# Fitting an antibody to the acidic face of a nucleoid-associated protein

How do you grip a surface where carboxylates surround a few small hydrophobic side chains? Burying a charge costs hydration, and an exposed salt bridge must compete with water. That is the problem posed by this site on nucleoid-associated protein BN3662_00519, from Eubacteriales.

The target sequence, possibly a single domain: MNIAQLMKQANQMQKKLNKVQNAFNEKVFDFVSDDGNIQGQMKGNMEIVKLAIDEALLTAENKTKLEDLLVETLNQKRGEIAKQKEEEIGSIAGNVSMPNLF

The starting antibody Fv: VH: QVQLVESGGGLVKPGGSLRLSCAASGFTFSHTWMNWVRQAPGKGLEWVGRIKDKKNSYTTDHAAPVKGRFAISRDDSENTLYLQMNSLKTEDTAVYYCTTAKKNLFNDGIIWPGVWGQGTMVTVSS VL: DIQMTQSPSSLSASVGDRVTITCRAGQSIDINLNWYQQKPGKAPKLLIYAADRLKSGVPSRFSGSGSGTDFTLTISSLQREDFATYYCQQAYSLYSFGGGTKVEIK

Predicted starting complex, target first:
């Protein structure tokens, strides 16, 4: 109703959004290549925290396959995390009502 | 583009035999454990058996209903998994799927297969 | 063989509903439980492995929980594409599947 009350609500909403964003950035997500030979963990902020490669890929013959699987697996997971972040955080921001000042 | 394609299904009389094949591509077949899973029409999924890789001496395990009648084998040079089915019964009527299995590289768990074939139908009737 | 008891065997739900499916193992399987979705005429699709870990590409409305003997699959807000049959499967000692839960449109 008044401007001071509206600004207080806006500040509280911004604090809630920051909390949700920070919590999401610390979430850990598993990734696995289609053949299971590349496995790892990526955080919501896109940091790769673990990576493992099956010995089956560690040959000269598999160099190109390994490189291709890494690019595909990492980029797919980055895209999925980015989409999930937008859905979870965007949903919260869209559900927060602001008093109509005008 | 990981792919599994089953073949060899068909109609067979009780007591008969049939050999199923599963052609694999797009992954390192020789380092992957393989499973057979079946589904009778209108029924649930039933595990049939597993074959391990060369590192694990190609050991096999079978579900009790098929033990002694079914044999699982593989040819790593042809990227092909096989299921030999003998002494077939009407209860063996099902769609048969092949699937992959892979170990979790960070712990002792197993990642159950994310890759399934489309299945091949086996009908056992007189 | 570890018996897997899944319930309910079927349920009817509307788009937007929260759906919960349970699975009980006849002995402790720790976290070695997977969840699959299957649509008619199609091969099963892995949703969740190790009880609560979402397979890459699976929507975040799917979640799993539990350890030991009691496990739950939850769909937080059912979508049209989620009408299917769901199976649990233990990977602790060989493999066995639950009986399935058919989720139908109301």
């Amino acid at each position: 109703m008044n401007i001071a009350q509206l600004m207080k609500q806006a500040n509280q909403m911004q604090k809630k959004l920051n909390k949700v964003q920070n919590a999401f950035n610390e979430k850990v997500f598993d990734f696995v290549s289609d053949d299971g030979n590349i496995q790892g963990q990526m955080k919501g902020n896109m940091e790769i925290v673990k990576l493992a490669i099956d010995e089956a890929l560690l040959t000269a013959e598999n160099k190109t396959k390994l490189e291709d699987l890494l690019v595909e697996t990492l980029n797919q997971k980055r895209g999925e995390i980015a989409k999930q972040k937008e859905e979870e955080i965007g949903s919260i921001a869209g559900n927060v009502s602001m008093p109509n000042l005008f | 583009q990981v792919q599994l394609v089953e073949s060899g299904g068909g109609l067979v009389k009780p007591g008969g035999s049939l050999r199923l094949s599963c052609a694999a591509s797009g992954f390192t077949f020789s380092h992957t454990w393989m499973n057979w899973v079946r589904q009778a029409p209108g029924k649930g999924l039933e595990w049939v058996g597993r074959i391990k890789d060369k590192k694990n001496s190609y050991t096999t395990d079978h579900a009790a209903p098929v033990k002694g009648r079914f044999a699982i084998s593989r040819d790593d040079s042809e990227n092909t998994l096989y299921l030999q089915m003998n002494s077939l019964k009407t209860e063996d009527t099902a769609v048969y799927y092949c699937t992959t299995a892979k170990k979790n590289l960070f712990n002792d768990g197993i990642i159950w297969p994310g890759v399934w074939g489309q299945g091949t139908m086996v009908t056992v009737s007189s | 063989d570890i018996q897997m008891t899944q319930s309910p065997s079927s349920l009817s739900a509307s788009v937007g509903d929260r759906v919960t499916i349970t699975c009980r193992a006849g002995q402790s399987i720790d976290i070695n439980l997977n969840w699959y979705q299957q649509k008619p005429g199609k091969a099963p699709k892995l949703l969740i492995y190790a009880a609560d870990r979402l397979k890459s590409g699976v929507p975040s409305r799917f979640s799993g929980s539990g350890s030991g003997t009691d496990f739950t699959l939850t769909i937080s807000s059912l979508q049209r594409e989620d009408f299917a049959t769901y199976y649990c499967q233990q990977a602790y000692s060989l493999y066995s599947f639950g009986g399935g839960t058919k989720v139908e449109i109301k």

Antibody residues are labelled heavy or light and numbered sequentially along each chain; all others belong to the target. Every structure and binding outcome here is a prediction, with no experiment behind it.

At the start, heavy CDR-H3 lies against the target's strands around Q39 and A52, while the light chain reaches D30 and E80. Each variant is compared with the parent sequence, the best design so far.

## 1. Heavy K103N

Predicted binding after heavy K103N: reduced. Heavy K103 hydrogen-bonds to Q39 through its backbone, but with asparagine no reliable pose emerges. Asparagine could offer the same backbone bond, so the lysine's length or positive charge may matter near this acidic surface.

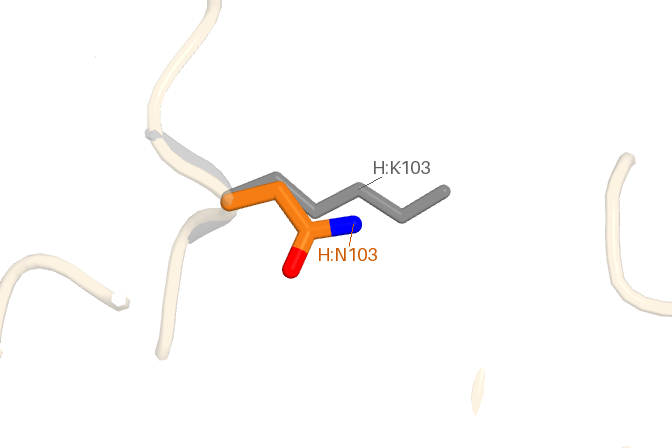
Heavy K103N, with the old side chain in gray and the new in orange; target residues, blue in these close-ups, are too distant to appear here. In every panel, a dashed line is a polar contact in that particular model; the text counts only contacts that most of the models share.

## 2. Heavy A101G

Heavy A101G leaves the antibody an about equally good binder in the model. Neither residue keeps a contact with the target, so the methyl group seems dispensable. A hydrogen bond from light S56 to E80 disappears without evident cost, and the parent sequence stays.

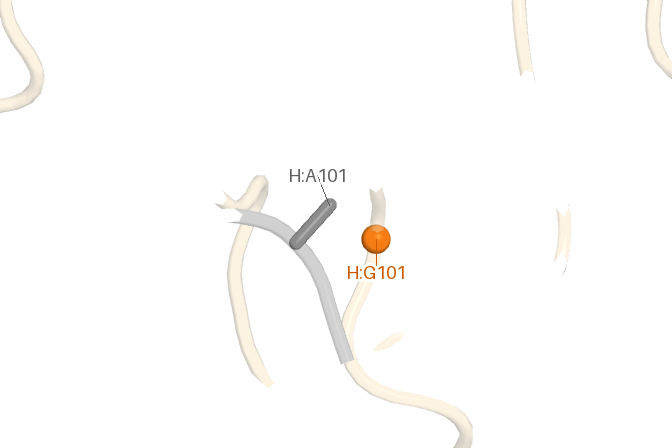
Heavy A101G, with no target residue close enough to draw.

## 3. Heavy T28V/K102I

With heavy T28V/K102I, predicted binding improves greatly. In CDR-H1, heavy T28 only grazes the target, whereas valine, with a methyl replacing the hydroxyl, settles against A56. Heavy K102 touches G36, hydrogen-bonds to N37 and forms a salt bridge with D54; isoleucine gives up those polar bonds and rests on D35 and G36.

Meanwhile, heavy K103 takes over the bridge to D54, and heavy K55 pairs with E55. The gain plausibly comes from adding nonpolar contact while other lysines serve the acids, though neither mutation can be credited alone. Both enter the parent sequence.

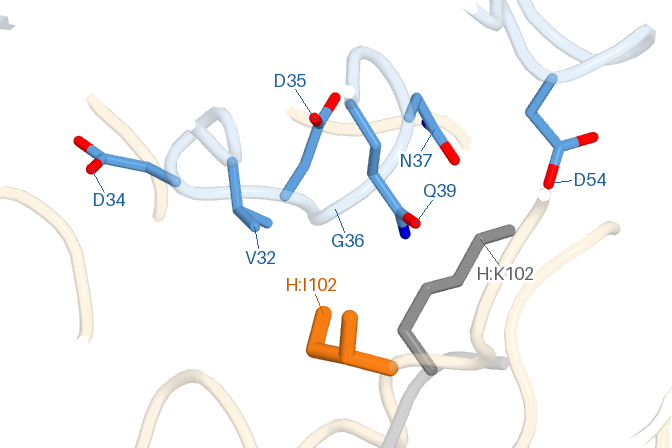
Heavy K102I beside target V32, D34, D35, G36, N37, Q39 and D54.

## 4. Light Y49D

The short version for light Y49D: worse binding is expected. This framework tyrosine hydrogen-bonds to D30, while aspartate makes no lasting contact, probably because it is too short and shares D30's charge. The bridge between heavy K55 and E55 also goes. Tyrosine stays.

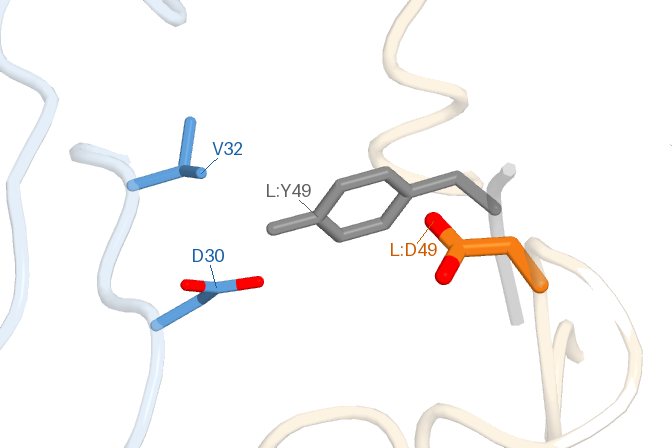
Light Y49D near target D30 and V32.

## 5. Heavy L105D

Modelled binding after heavy L105D: sharply reduced. The leucine lies across Q39, A52, I53 and D54, with its backbone bonded to Q39. With aspartate, the complex has no dependable pose. A carboxylate here would strip away hydrophobic contact and put a negative charge beside D54, both likely penalties.

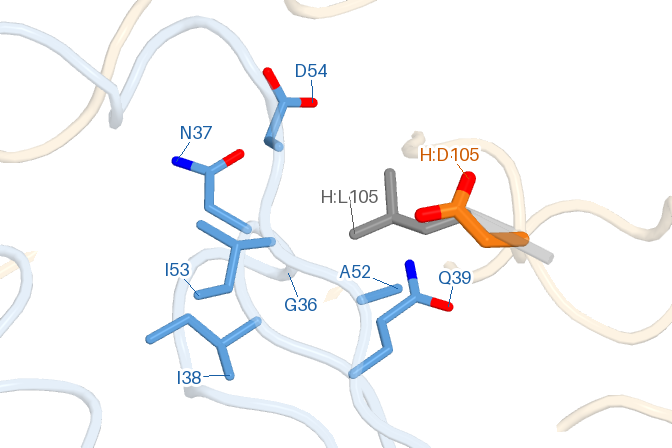
Heavy L105D among target residues including Q39, A52, I53 and D54.

## 6. Heavy I102R

Heavy I102R leaves the antibody a much weaker predicted binder. Isoleucine's fit against D35 and G36 gives way to an uncertain pose. Arginine might seem a natural partner for nearby aspartates, but its bulky guanidinium may fit poorly against this loop. Positive charge alone is evidently not enough.

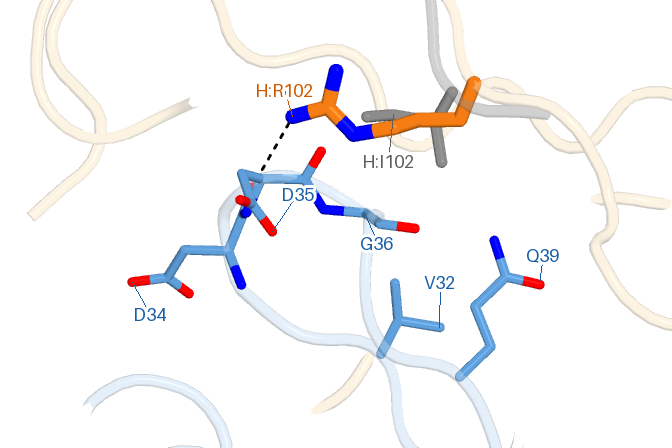
Heavy I102R beside target V32, D34, D35, G36 and Q39.

## 7. Heavy L105V

With heavy L105V, computed binding weakens. Valine keeps the backbone bond and packing at Q39 but no longer reaches A52, I53 or D54, suggesting that it is too short. The salt bridges from heavy K55 and heavy K103 vanish, and new hydrogen bonds, heavy H31 to D54 and light S60 to E87, do not compensate.

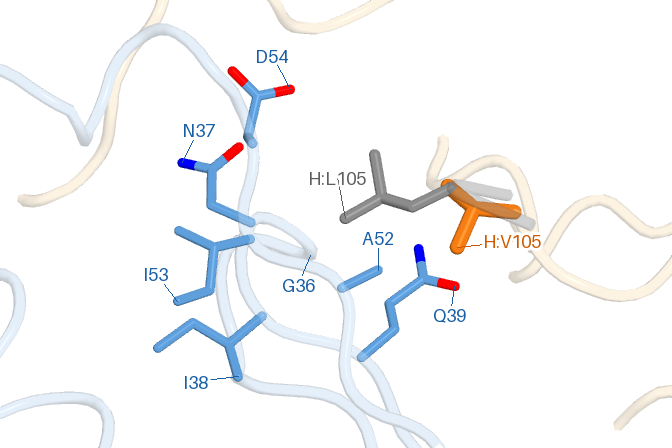
Heavy L105V with nearby target residues including Q39, A52, I53 and D54.

## 8. Heavy L105M/F106Y

The short version for heavy L105M/F106Y: much worse predicted binding. The original pair covers a continuous patch, with heavy F106 against Q39, G40, K50, L51 and A52. The variant cannot be placed with confidence. Methionine's flexibility or tyrosine's added hydroxyl could be responsible, but changing them together leaves the cause open.

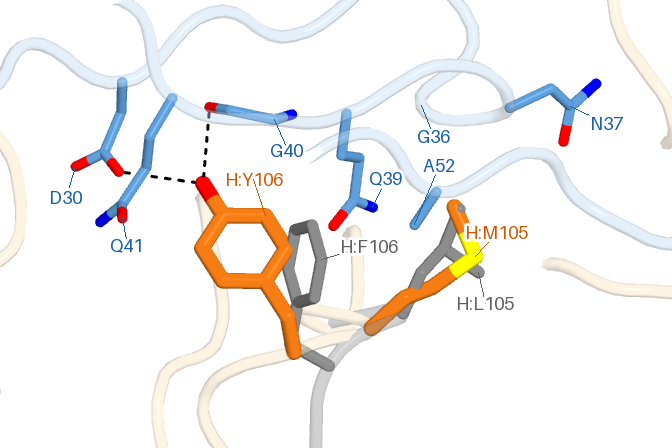
Heavy L105M/F106Y near target residues including Q39, G40, Q41 and A52.

## 9. Heavy V115K

Predicted binding after heavy V115K: improved. Valine only brushes D34, whereas the longer, positive lysine forms a salt bridge with it. Heavy V2 also gains a backbone hydrogen bond to D34. The lysine appears to engage an underused acid without sacrificing any substantial packing, and it joins the parent sequence.

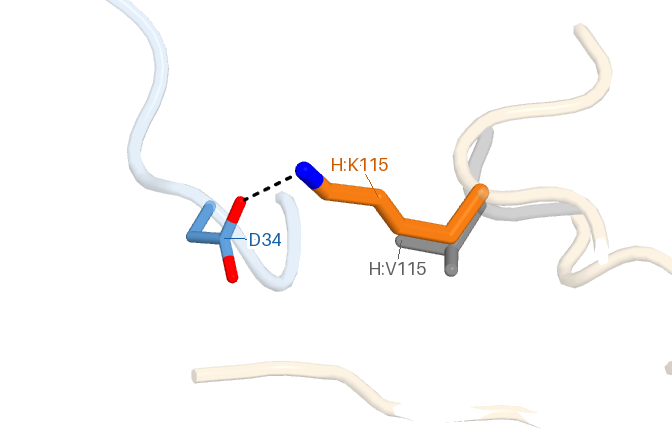
Heavy V115K next to target D34.

## 10. Heavy L105I

Heavy L105I leaves the antibody a far weaker binder in the model. Isoleucine retains Q39, including the backbone bond, and A52, but loses I53 and D54. Heavy K103's bridge to D54 also breaks, although heavy W112 gains contact with V32. Since leucine and isoleucine are isomers, the position of the branch probably matters.

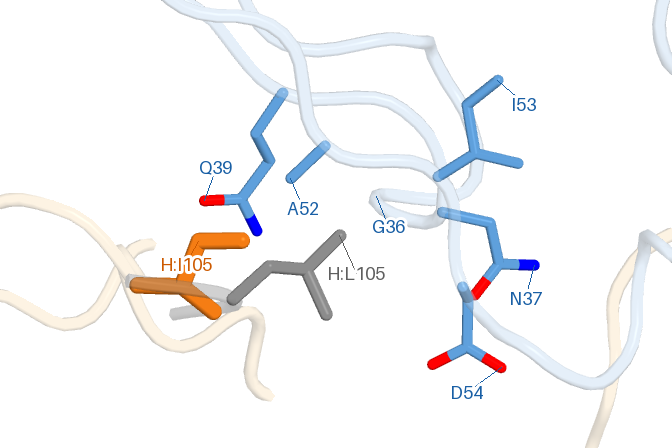
Heavy L105I beside target G36, N37, Q39, A52, I53 and D54.

## 11. Heavy L105F

With heavy L105F, predicted binding weakens markedly. Phenylalanine keeps the backbone bond and touches N37, Q39, A52 and D54, while heavy F27 picks up D35. However, the I53 contact and heavy K103's bridge to D54 are lost. The flat ring may cover the patch without matching its shape.

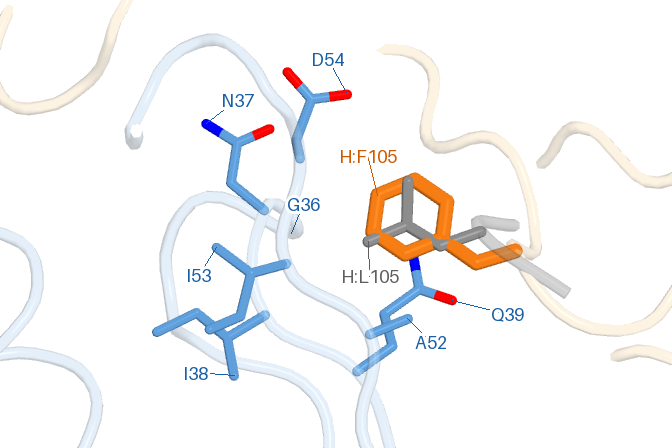
Heavy L105F among target residues including N37, Q39, A52, I53 and D54.

## 12. Heavy N104Y

The short version for heavy N104Y: little change is expected. Asparagine skims Q39, and tyrosine extends toward D30 and Q41 without engaging firmly. Heavy W112 gains contact with V32 while heavy K115 loses its bridge to D34, changes that may offset each other. The parent sequence keeps asparagine.

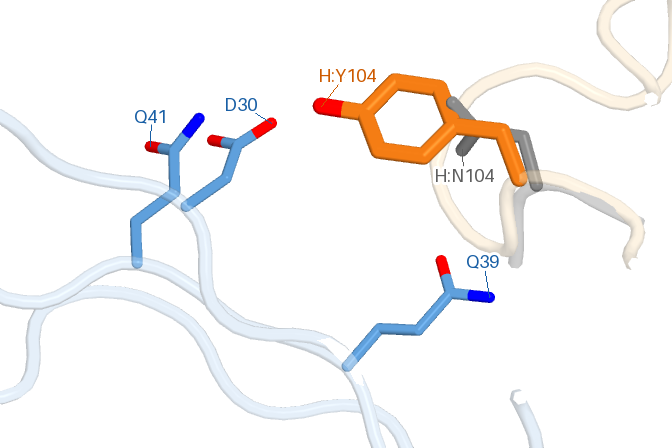
Heavy N104Y near target D30, Q39 and Q41.

## 13. Heavy L105S/light Y49R

Computed binding after heavy L105S/light Y49R: greatly reduced. Serine keeps the backbone bond to Q39 and adds another hydrogen bond there, but gives up leucine's packing. Light Y49 only grazes D30 and V32 in this parent sequence, and arginine merely brushes V32, forming no bridge to D30.

The bonds from heavy V2 to D34 and heavy K103 to D54 also disappear. Lost leucine packing would fit the earlier variants, though the arginine may share the blame.

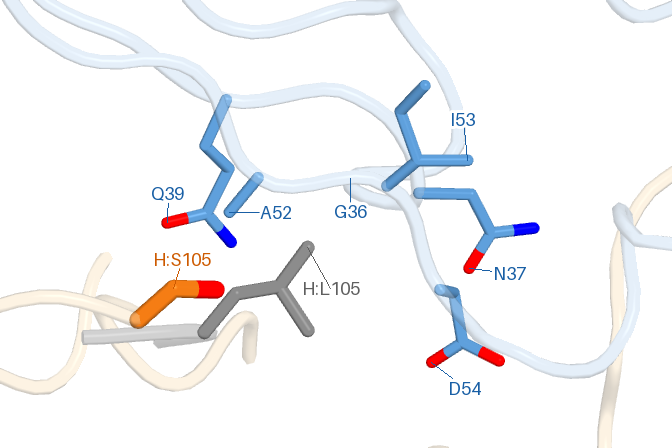
Heavy L105S beside target G36, N37, Q39, A52, I53 and D54.

## 14. Heavy P113L

Heavy P113L leaves the antibody a stronger predicted binder. Neither residue holds a contact with the target, but neighboring heavy W112 now rests against V32. Removing proline's backbone constraint may let CDR-H3 settle better. That contact also appeared in variants that did not improve, so it is not a full explanation. The leucine is carried forward.

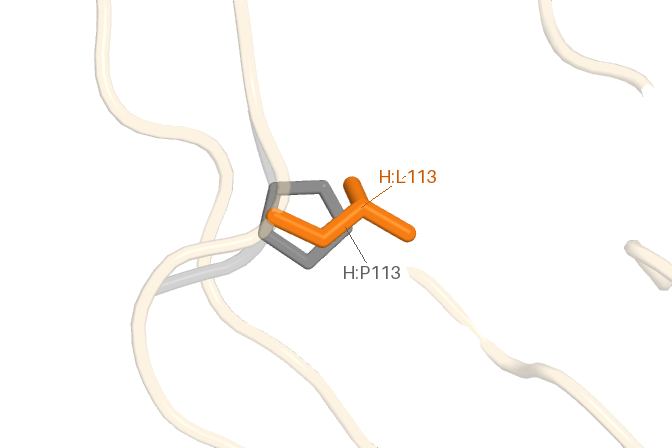
Heavy P113L, with no target residue within drawing distance.

## 15. Heavy V28I/G109D

With heavy V28I/G109D, modelled binding holds about steady. Isoleucine keeps valine's contact with A56 and adds L57, while heavy position 109 makes no persistent contact as glycine or aspartate. Both changes may be neutral, or their effects may cancel. Neither is kept.

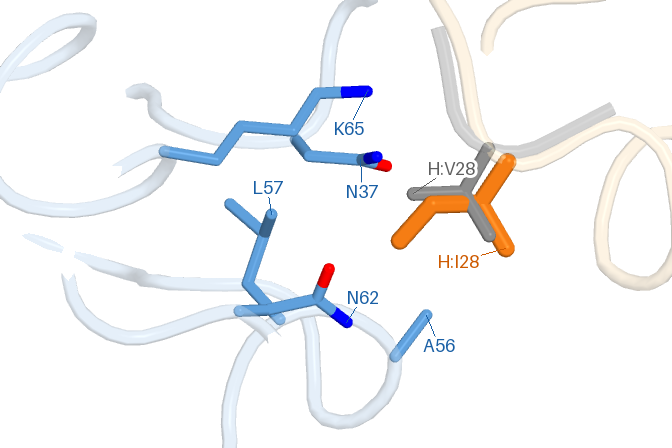
Heavy V28I near target N37, A56, L57, N62 and K65.

## What this target wants from a binder

The best design carries heavy T28V/K102I/V115K/P113L. It is predicted to bind far better than the starting antibody, with a confidently modelled interface.

Its sequence: VH: QVQLVESGGGLVKPGGSLRLSCAASGFVFSHTWMNWVRQAPGKGLEWVGRIKDKKNSYTTDHAAPVKGRFAISRDDSENTLYLQMNSLKTEDTAVYYCTTAIKNLFNDGIIWLGKWGQGTMVTVSS VL: DIQMTQSPSSLSASVGDRVTITCRAGQSIDINLNWYQQKPGKAPKLLIYAADRLKSGVPSRFSGSGSGTDFTLTISSLQREDFATYYCQQAYSLYSFGGGTKVEIK

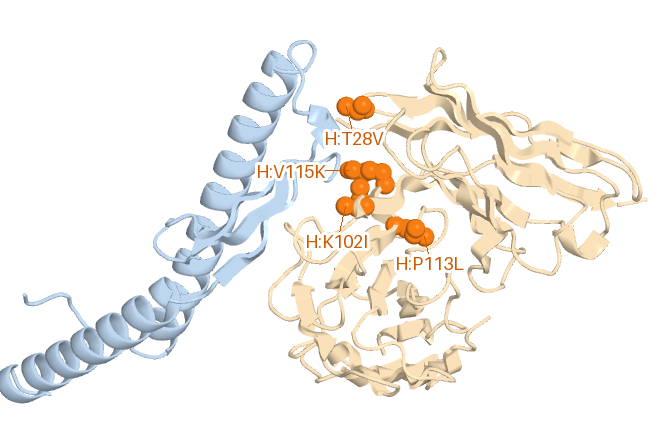
The final complex, with the target in pale blue, the antibody in pale orange and the mutated side chains as orange spheres.

The predictions favor a hydrophobic center on the strands around Q39 and A52, supplied by heavy L105 and heavy F106, with backbone bonds to Q39 from heavy K103 and heavy L105. Leucine is preferred at heavy 105 over every alternative tried singly. Heavy F106 is worth preserving for its contacts, though it was never changed alone.

Around that center, the predictions favor compact nonpolar residues at heavy 28 and 102, facing A56 and G36, and leucine over proline at heavy 113, beside the heavy W112 contact with V32. Polar partners suit the acidic rim: heavy K115 for D34, and light Y49 and light R53 for D30. Lysine is also favored over asparagine at heavy 103, although its bridge to D54 is absent from the final model.

The changes to avoid, by these predictions, are aspartate facing the target's own acids, arginine at heavy 102, and anything that shortens or reshapes heavy L105.